Student: The target is a DUF2247 family protein from Bacillales, a family named for its unknown function, and the sequence here may be only one domain of it.
Target sequence: MNYLQLFNDNSIPITWTSILIGIEGPGKFNRLLEWEEIIQYAIGEVNKQQECSELVNEIAFSYSSEGDLIYRLVAKLSNSENIDREVELKKWIVIILSEKLKNTPQSPLYGMLYFTEFWEKFDYPEYSPHLVQGMGNEIKPEEYYSKGYYEKCALEHKQWILHELKKIQE
The binder is a minibinder of 77 residues.
Starting binder sequence: EFFSEAEFKEWFRRLIEVFKKEFEKHFGDDDDEAREEFEEIIENFEDGQSDNGGGFDVEAFRAFLHKMIRFFRRFIR

Computed backbone of the complex, before any changes:
Amino acid sequence: MNYLQLFNDNSIPITWTSILIGIEGPGKFNRLLEWEEIIQYAIGEVNKQQECSELVNEIAFSYSSEGDLIYRLVAKLSNSENIDREVELKKWIVIILSEKLKNTPQSPLYGMLYFTEFWEKFDYPEYSPHLVQGMGNEIKPEEYYSKGYYEKCALEHKQWILHELKKIQE
Amino acid sequence: EFFSEAEFKEWFRRLIEVFKKEFEKHFGDDDDEAREEFEEIIENFEDGQSDNGGGFDVEAFRAFLHKMIRFFRRFIR
Repeated sequence: MNYLQLFNDNSIPITWTSILIGIEGPGKFNRLLEWEEIIQYAIGEVNKQQECSELVNEIAFSYSSEGDLIYRLVAKLSNSENIDREVELKKWIVIILSEKLKNTPQSPLYGMLYFTEFWEKFDYPEYSPHLVQGMGNEIKPEEYYSKGYYEKCALEHKQWILHELKKIQE
Repeated sequence: EFFSEAEFKEWFRRLIEVFKKEFEKHFGDDDDEAREEFEEIIENFEDGQSDNGGGFDVEAFRAFLHKMIRFFRRFIR
């Protein structure tokens, strides 16, 4: 998976803070960015001649075997950005969820558990569109795990992504 | 929100029926280890509810759901 290409394909601005989150692993995910895609991103930035930062040049001339170096350089770049990490984390949530919606389980039980598991990875943020079983609702379990409810839930997640992408792209 | 302990117990019983129906699709009567694991998840949650001062414990219920997700994950594609 090339996540930086997914950011570009969705017109989501890439920042060194969003790259740092991708290295550390968003929420409870492991690292999602390969060192090579970070190097290629840095090469692209140098070729644009938009940024003369020595740190970006060092990443661009790094080898993928030098992950510790690349990590330290990205951390320095991110630190100087002073960007809201929660905003950048939500970019990752939107992209990961968008990809996971392409291959949802057919079974309503496993589909609802799939969504609950996803939001657990981010500790159930209050902006989540997902209504977790038993968390302030009394929906009968048979209804919660029904086909109709699952289809509604999947649609609500798709609508949430479109809404959040609109806000990010402004 | 649940209005009473009786309403919660009936709601939870229905939830367990949903999970039991799914369990029975994948495990036969001779799957004692799986059955014991499944029942332990339920019993651990139920025992913890009485120790929490009688109120609904959201964090205990989340832990119950996560254990059920991990238990059934082997069948998620």
Where on the target does it sit?

Tutor: On a surface built from helices and loops. One target helix offers L109, Y110, L113, Y114, T116, E117 and E120, and another offers P141, E142 and Y145. Between them lie Y124 and a loop from V132 to K140, with T104, P105 and Q106 at the edge. So the site mixes greasy, aromatic and acidic side chains. Keep in mind that every structure and every verdict on binding here is computed; none comes from an experiment.

Student: The first mutant is E1M+R14T. In the parent sequence, E1 is in the leading loop and its backbone hydrogen-bonds to target E138. R14, on helix 1, lies against P141 and forms a salt bridge with E142. Is this an upgrade or a downgrade?

Tutor: A predicted upgrade, so both edits carry forward. M1 now lightly touches G134, N137 and E138, while T14 still rests on P141 and E142 without the salt bridge. The contacts don't explain the gain, and the two edits can't be separated. At least the lost salt bridge doesn't prevent it.

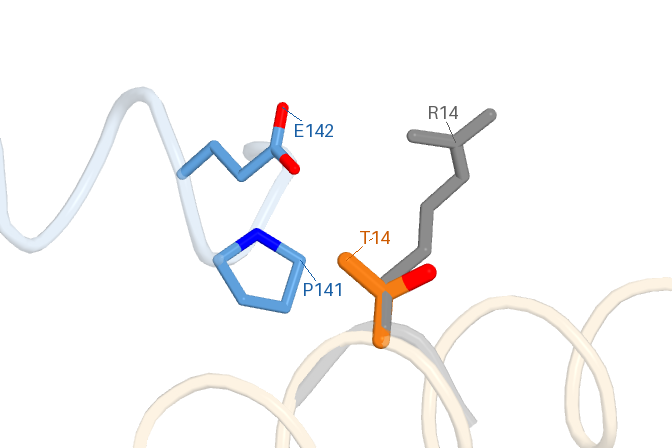
Close-up of R14T beside target residues P141 and E142, with the old side chain in gray, the new one in orange and the target's residues in blue. Dashes in these pictures mark polar contacts in a single prediction; the text counts only contacts that most of the models share.

Student: Next is R62Y+F75Y, both on helix 3. R62 lies along target Y124 and M135, and F75 sits against Y110. What is the predicted effect on complex formation?

Tutor: Complex formation is predicted to be strongly disfavoured, so the parent sequence stays. The model can't place either new tyrosine reliably, so there are no new contacts to interpret. Each tyrosine brings a polar hydroxyl, which may be unwelcome in greasy surroundings, but the pair doesn't show which edit matters.

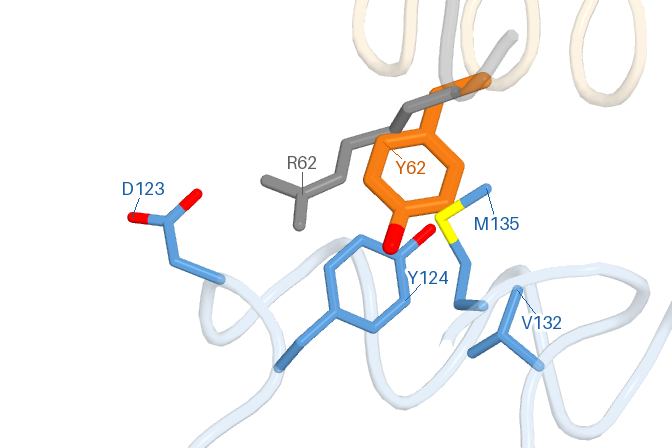
Close-up of R62Y, drawn with target residues D123, Y124, V132 and M135.

Student: Now a single edit, L65R on helix 3. L65 only grazes T116, V132, Q133 and Y145. Does the edit damage binding?

Tutor: It does; predicted binding suffers badly, and the edit is dropped. Oddly, R65 makes more contacts than L65 did: it lies on T116 and V132, hydrogen-bonds to Y124, and its side chain also reaches the backbone of Q133. Meanwhile F19 loses Y145 and R62 loses M135. The new contacts don't explain the drop; one possible reason is the cost of putting a charge where a greasy side chain was.

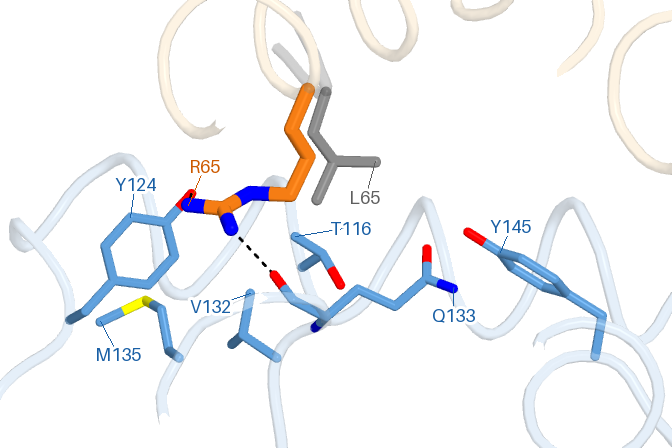
Close-up of L65R, drawn with target residues T116, Y124, V132, Q133, M135 and Y145.

Student: F3Q goes back to the leading loop, where F3 just brushes E138. Upgrade or downgrade?

Tutor: Neither; it is predicted to be a sideways move, and the parent sequence is kept. Q3 has no steady contact with the target, while the backbone of M1 picks up a hydrogen bond to E138. F3 was touching little, so there was probably little to lose.

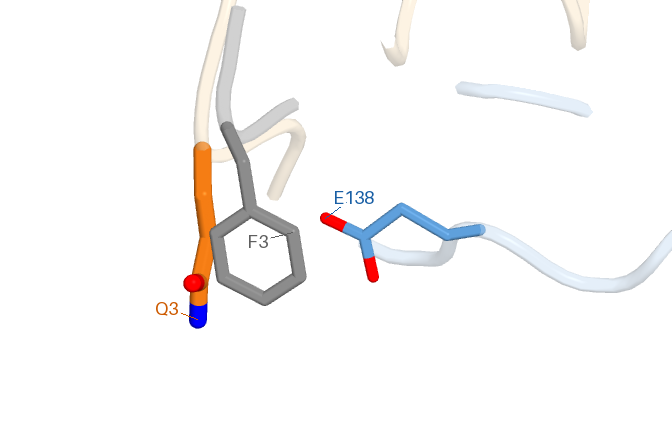
Close-up of F3Q, drawn with target residue E138.

Student: F56L+I76E changes two loop residues. F56 lightly touches G134, and I76 rests on Y110. How should complex formation respond?

Tutor: It is predicted to be strongly disfavoured, and neither edit is kept. L56 loses its slight contact, while E76 still lies on Y110 and adds P105. Contact alone, then, isn't enough. The likelier problem is a charged side chain replacing a greasy one beside an aromatic ring, though F56L may contribute.

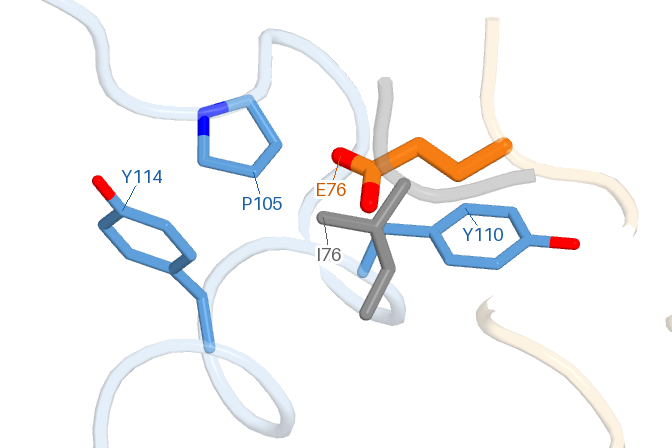
Close-up of I76E, drawn with target residues P105, Y110 and Y114.

Student: E22F+F75D swaps characters: an acid becomes aromatic, and an aromatic becomes an acid. E22, on helix 1, lies against L109 and Y110 and hydrogen-bonds to Y110. F75 also sits on Y110. Is binding damaged?

Tutor: Yes, severely, by prediction, so the parent sequence is unchanged. Neither new side chain is placed with confidence. The mutant gives up the hydrogen bond from E22 and the greasy contact from F75, both at Y110, and either loss could be responsible.

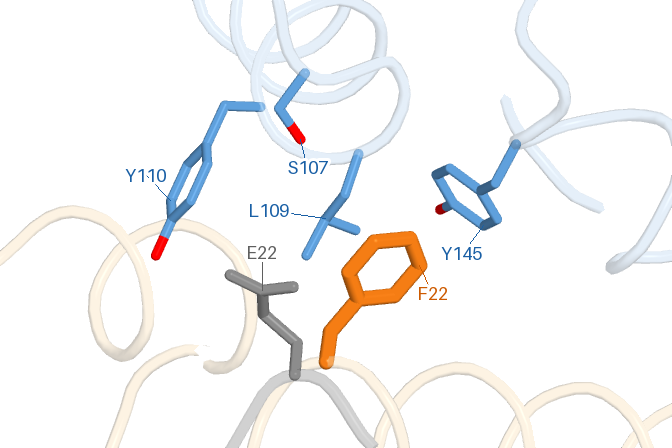
Close-up of E22F, drawn with target residues S107, L109, Y110 and Y145.

Student: V18L+R62M, then. V18, on helix 1, touches P141 and Y145; R62 again covers Y124 and M135. Upgrade or downgrade?

Tutor: A predicted upgrade, and both edits join the parent sequence. M62 keeps Y124 and M135 and adds V132. L18 keeps P141 but loses Y145, as does F19. An uncharged, greasy methionine plausibly suits V132 and M135 better than arginine, but the gain belongs to the pair.

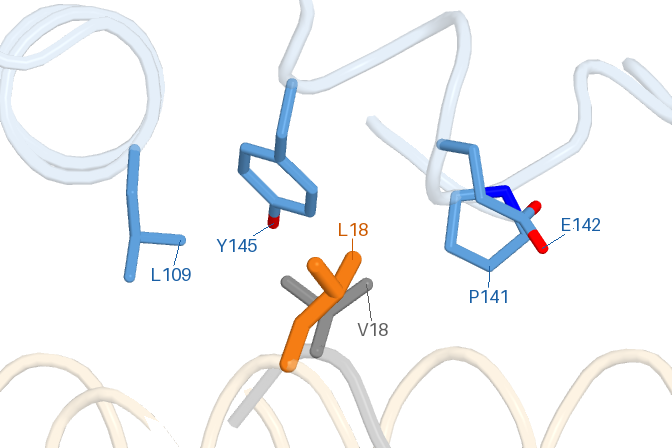
Close-up of V18L, drawn with target residues L109, P141, E142 and Y145.

Student: M62R+R73S puts arginine back at 62. M62 covers Y124, V132 and M135, while R73, also on helix 3, holds a salt bridge with E117. What happens to complex formation?

Tutor: It is predicted to be strongly disfavoured, so M62 and R73 stay. R62 loses V132, and S73 hardly reaches E117. A new backbone hydrogen bond from F2 to E138 doesn't make up for it. Serine has no charge to pair with E117, which is a plausible cause, but the return of arginine at 62 may share the blame.

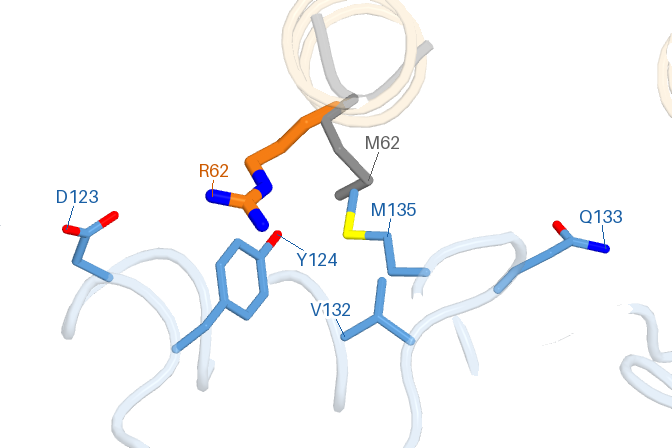
Close-up of M62R, drawn with target residues D123, Y124, V132, Q133 and M135.

Student: I76F returns to the loop after helix 3, where I76 now touches Y110 and Y114. Does phenylalanine damage binding?

Tutor: It doesn't; predicted binding improves, and F76 enters the parent sequence. It keeps both tyrosines and adds L113. The backbone of F2 gains a hydrogen bond to E138, and R77 gains one, backbone to backbone, with Q106. A larger aromatic side chain probably covers this greasy, tyrosine-rich patch better, and here the edit stands alone.

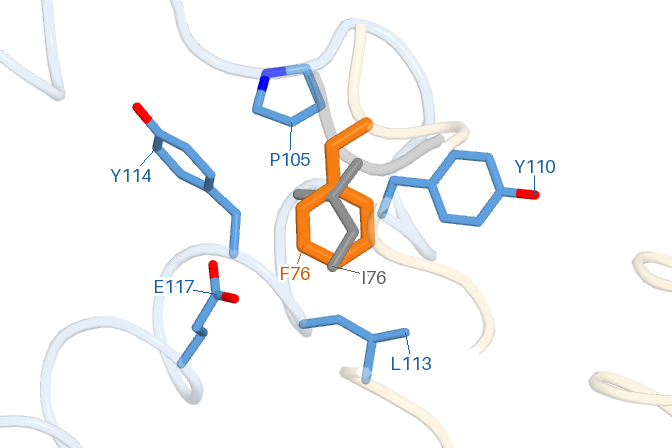
Close-up of I76F, drawn with target residues P105, Y110, L113, Y114 and E117.

Student: I69F+R73T is on helix 3. I69 nestles against L113, T116 and E117, and R73 has its salt bridge with E117. Upgrade or downgrade?

Tutor: A large downgrade, by prediction, so neither edit is kept. Neither new side chain has a reliable position. Threonine can't replace arginine's charge opposite E117, but this mutant can't tell us whether that or the bulkier F69 does the harm.

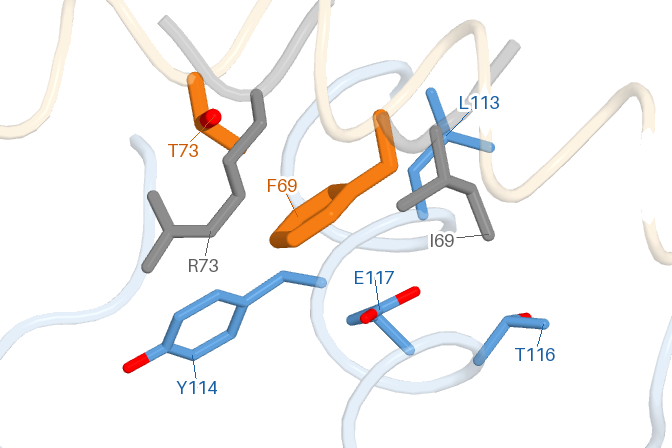
Close-up of I69F+R73T, drawn with target residues L113, Y114, T116 and E117.

Student: L65R+I69F combines two edits we have met in other settings. L65 grazes L113, T116, Q133 and Y145; I69 still sits on L113, T116 and E117. Your prediction for complex formation?

Tutor: Disfavoured, by a plain margin rather than a large one, and the parent sequence stands. R65 gains a salt bridge with E117 and a hydrogen bond to Y124, but F69 loses T116. Further away, M1 loses E138, T14 loses E142 and L15 loses Q133. Those scattered losses may outweigh the new polar contacts.

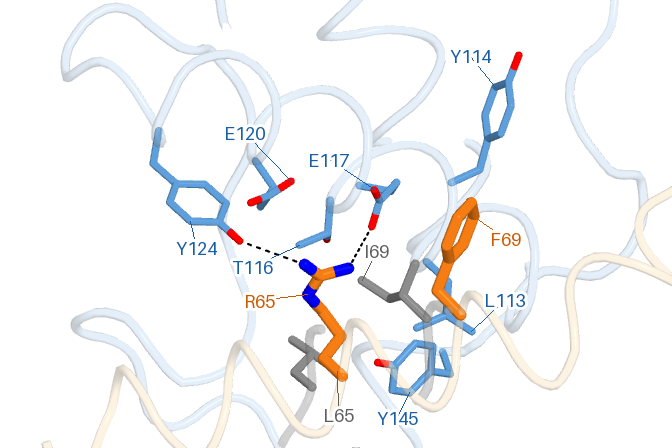
Close-up of L65R+I69F, drawn with target residues L113, Y114, T116, E117, E120, Y124 and Y145.

Student: H66D is a single edit on helix 3. H66 lies against E120 and Y124 and hydrogen-bonds to Y124. Does aspartate damage binding?

Tutor: It does; binding is predicted to suffer, and H66 stays. D66 puts a negative charge close to the negative E120, so repulsion is the likely reason. The hydrogen bond to Y124 goes too, and M1 loses its contacts with G136, N137 and E138.

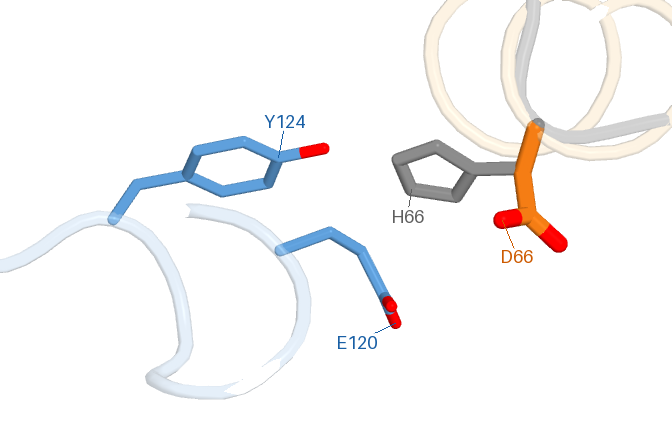
Close-up of H66D, drawn with target residues E120 and Y124.

Student: F2L+F3W is in the leading loop. F2 and F3 both hydrogen-bond to E138 through their backbones, and F3 also rests on it. Upgrade or downgrade?

Tutor: Neither; a sideways move is predicted, and the parent sequence is kept. L2 only skims E138, W3 still lies on it, and both backbone hydrogen bonds disappear. Both replacements are greasy too, which may be why little changes.

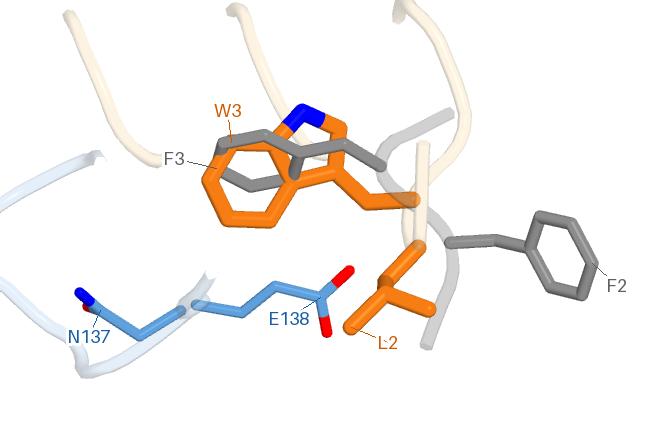
Close-up of F2L+F3W, drawn with target residues N137 and E138.

Student: Now I69F by itself, with I69 on L113, T116 and E117 as before. How does complex formation fare?

Tutor: It is predicted to be strongly disfavoured, so I69 stays. F69 keeps L113 and E117 but trades T116 for Y114. F19 gains L113 and V58 gains M135, while M1 loses G136 and E138 and F61 loses G134. Phenylalanine is probably too bulky here. This edit is harmful by itself, so R73T needn't be the culprit in the earlier pair.

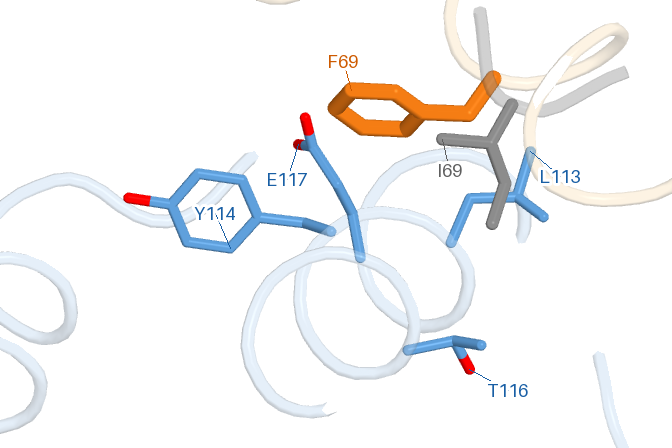
Close-up of I69F alone, drawn with target residues L113, Y114, T116 and E117.

Student: And L15V+L65Q? L15, on helix 1, touches Q133 and P141; L65 grazes L113, T116, Q133 and Y145. Is binding damaged?

Tutor: Yes, by a large predicted margin, and the parent sequence stays. The shorter V15 keeps P141 but loses Q133, while Q65 still only grazes the target. M1 loses G136 and N137, and F2 loses its backbone hydrogen bond to E138. Valine's smaller size and glutamine's polarity are both possible causes.

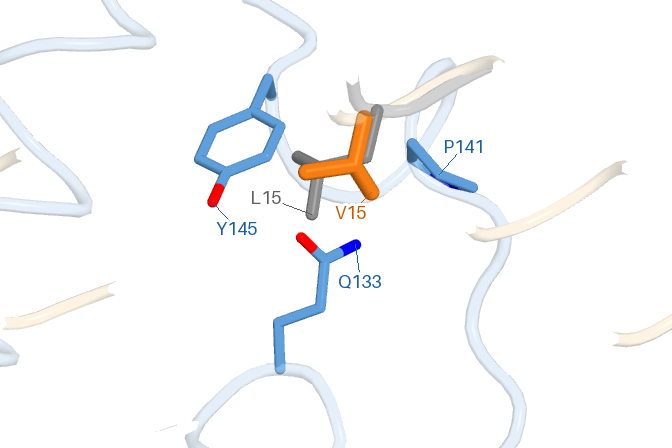
Close-up of L15V, drawn with target residues Q133, P141 and Y145.

Student: So which design comes out best overall?

Tutor: The parent sequence as it now stands, carrying E1M, R14T, V18L, R62M and I76F. It is predicted to bind far better than the start.
Final binder sequence: MFFSEAEFKEWFRTLIELFKKEFEKHFGDDDDEAREEFEEIIENFEDGQSDNGGGFDVEAFMAFLHKMIRFFRRFFR

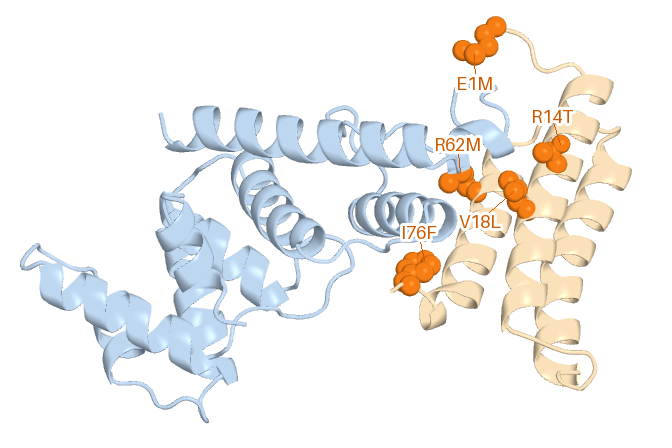
The whole final complex, with the target in pale blue, the binder in pale orange and the side chains that differ from the start as orange spheres.

Student: What does this target want from a binder, then?

Tutor: The predictions favor greasy side chains over most of the site, with a few well-placed polar ones. At Y110, keep F72, F75 and F76. Only 76 was tested alone, where phenylalanine beats isoleucine; glutamate there fared badly, though alongside another edit. Methionine at 62 suits Y124, V132 and M135, though its gain came with V18L. At 69, isoleucine fits L113, T116 and E117, and phenylalanine does not. Keep leucine at 65 even though it touches little: arginine alone is costly, and glutamine failed only in a pair. L15 also looks worth keeping, on equally paired evidence.

For polar partners, R73 answers E117 and E22 bonds with Y110, but each was lost only alongside another edit. H66 suits Y124 and E120, where an added acid is harmful. W11 touches Q133, G134 and P141, and its side chain hydrogen-bonds to the backbone of I139; it was never varied. Positions 2 and 3 look tolerant. Above all, avoid charge in greasy spots and acids near E120, and don't judge an edit by its number of contacts: R65 gained several and still lost.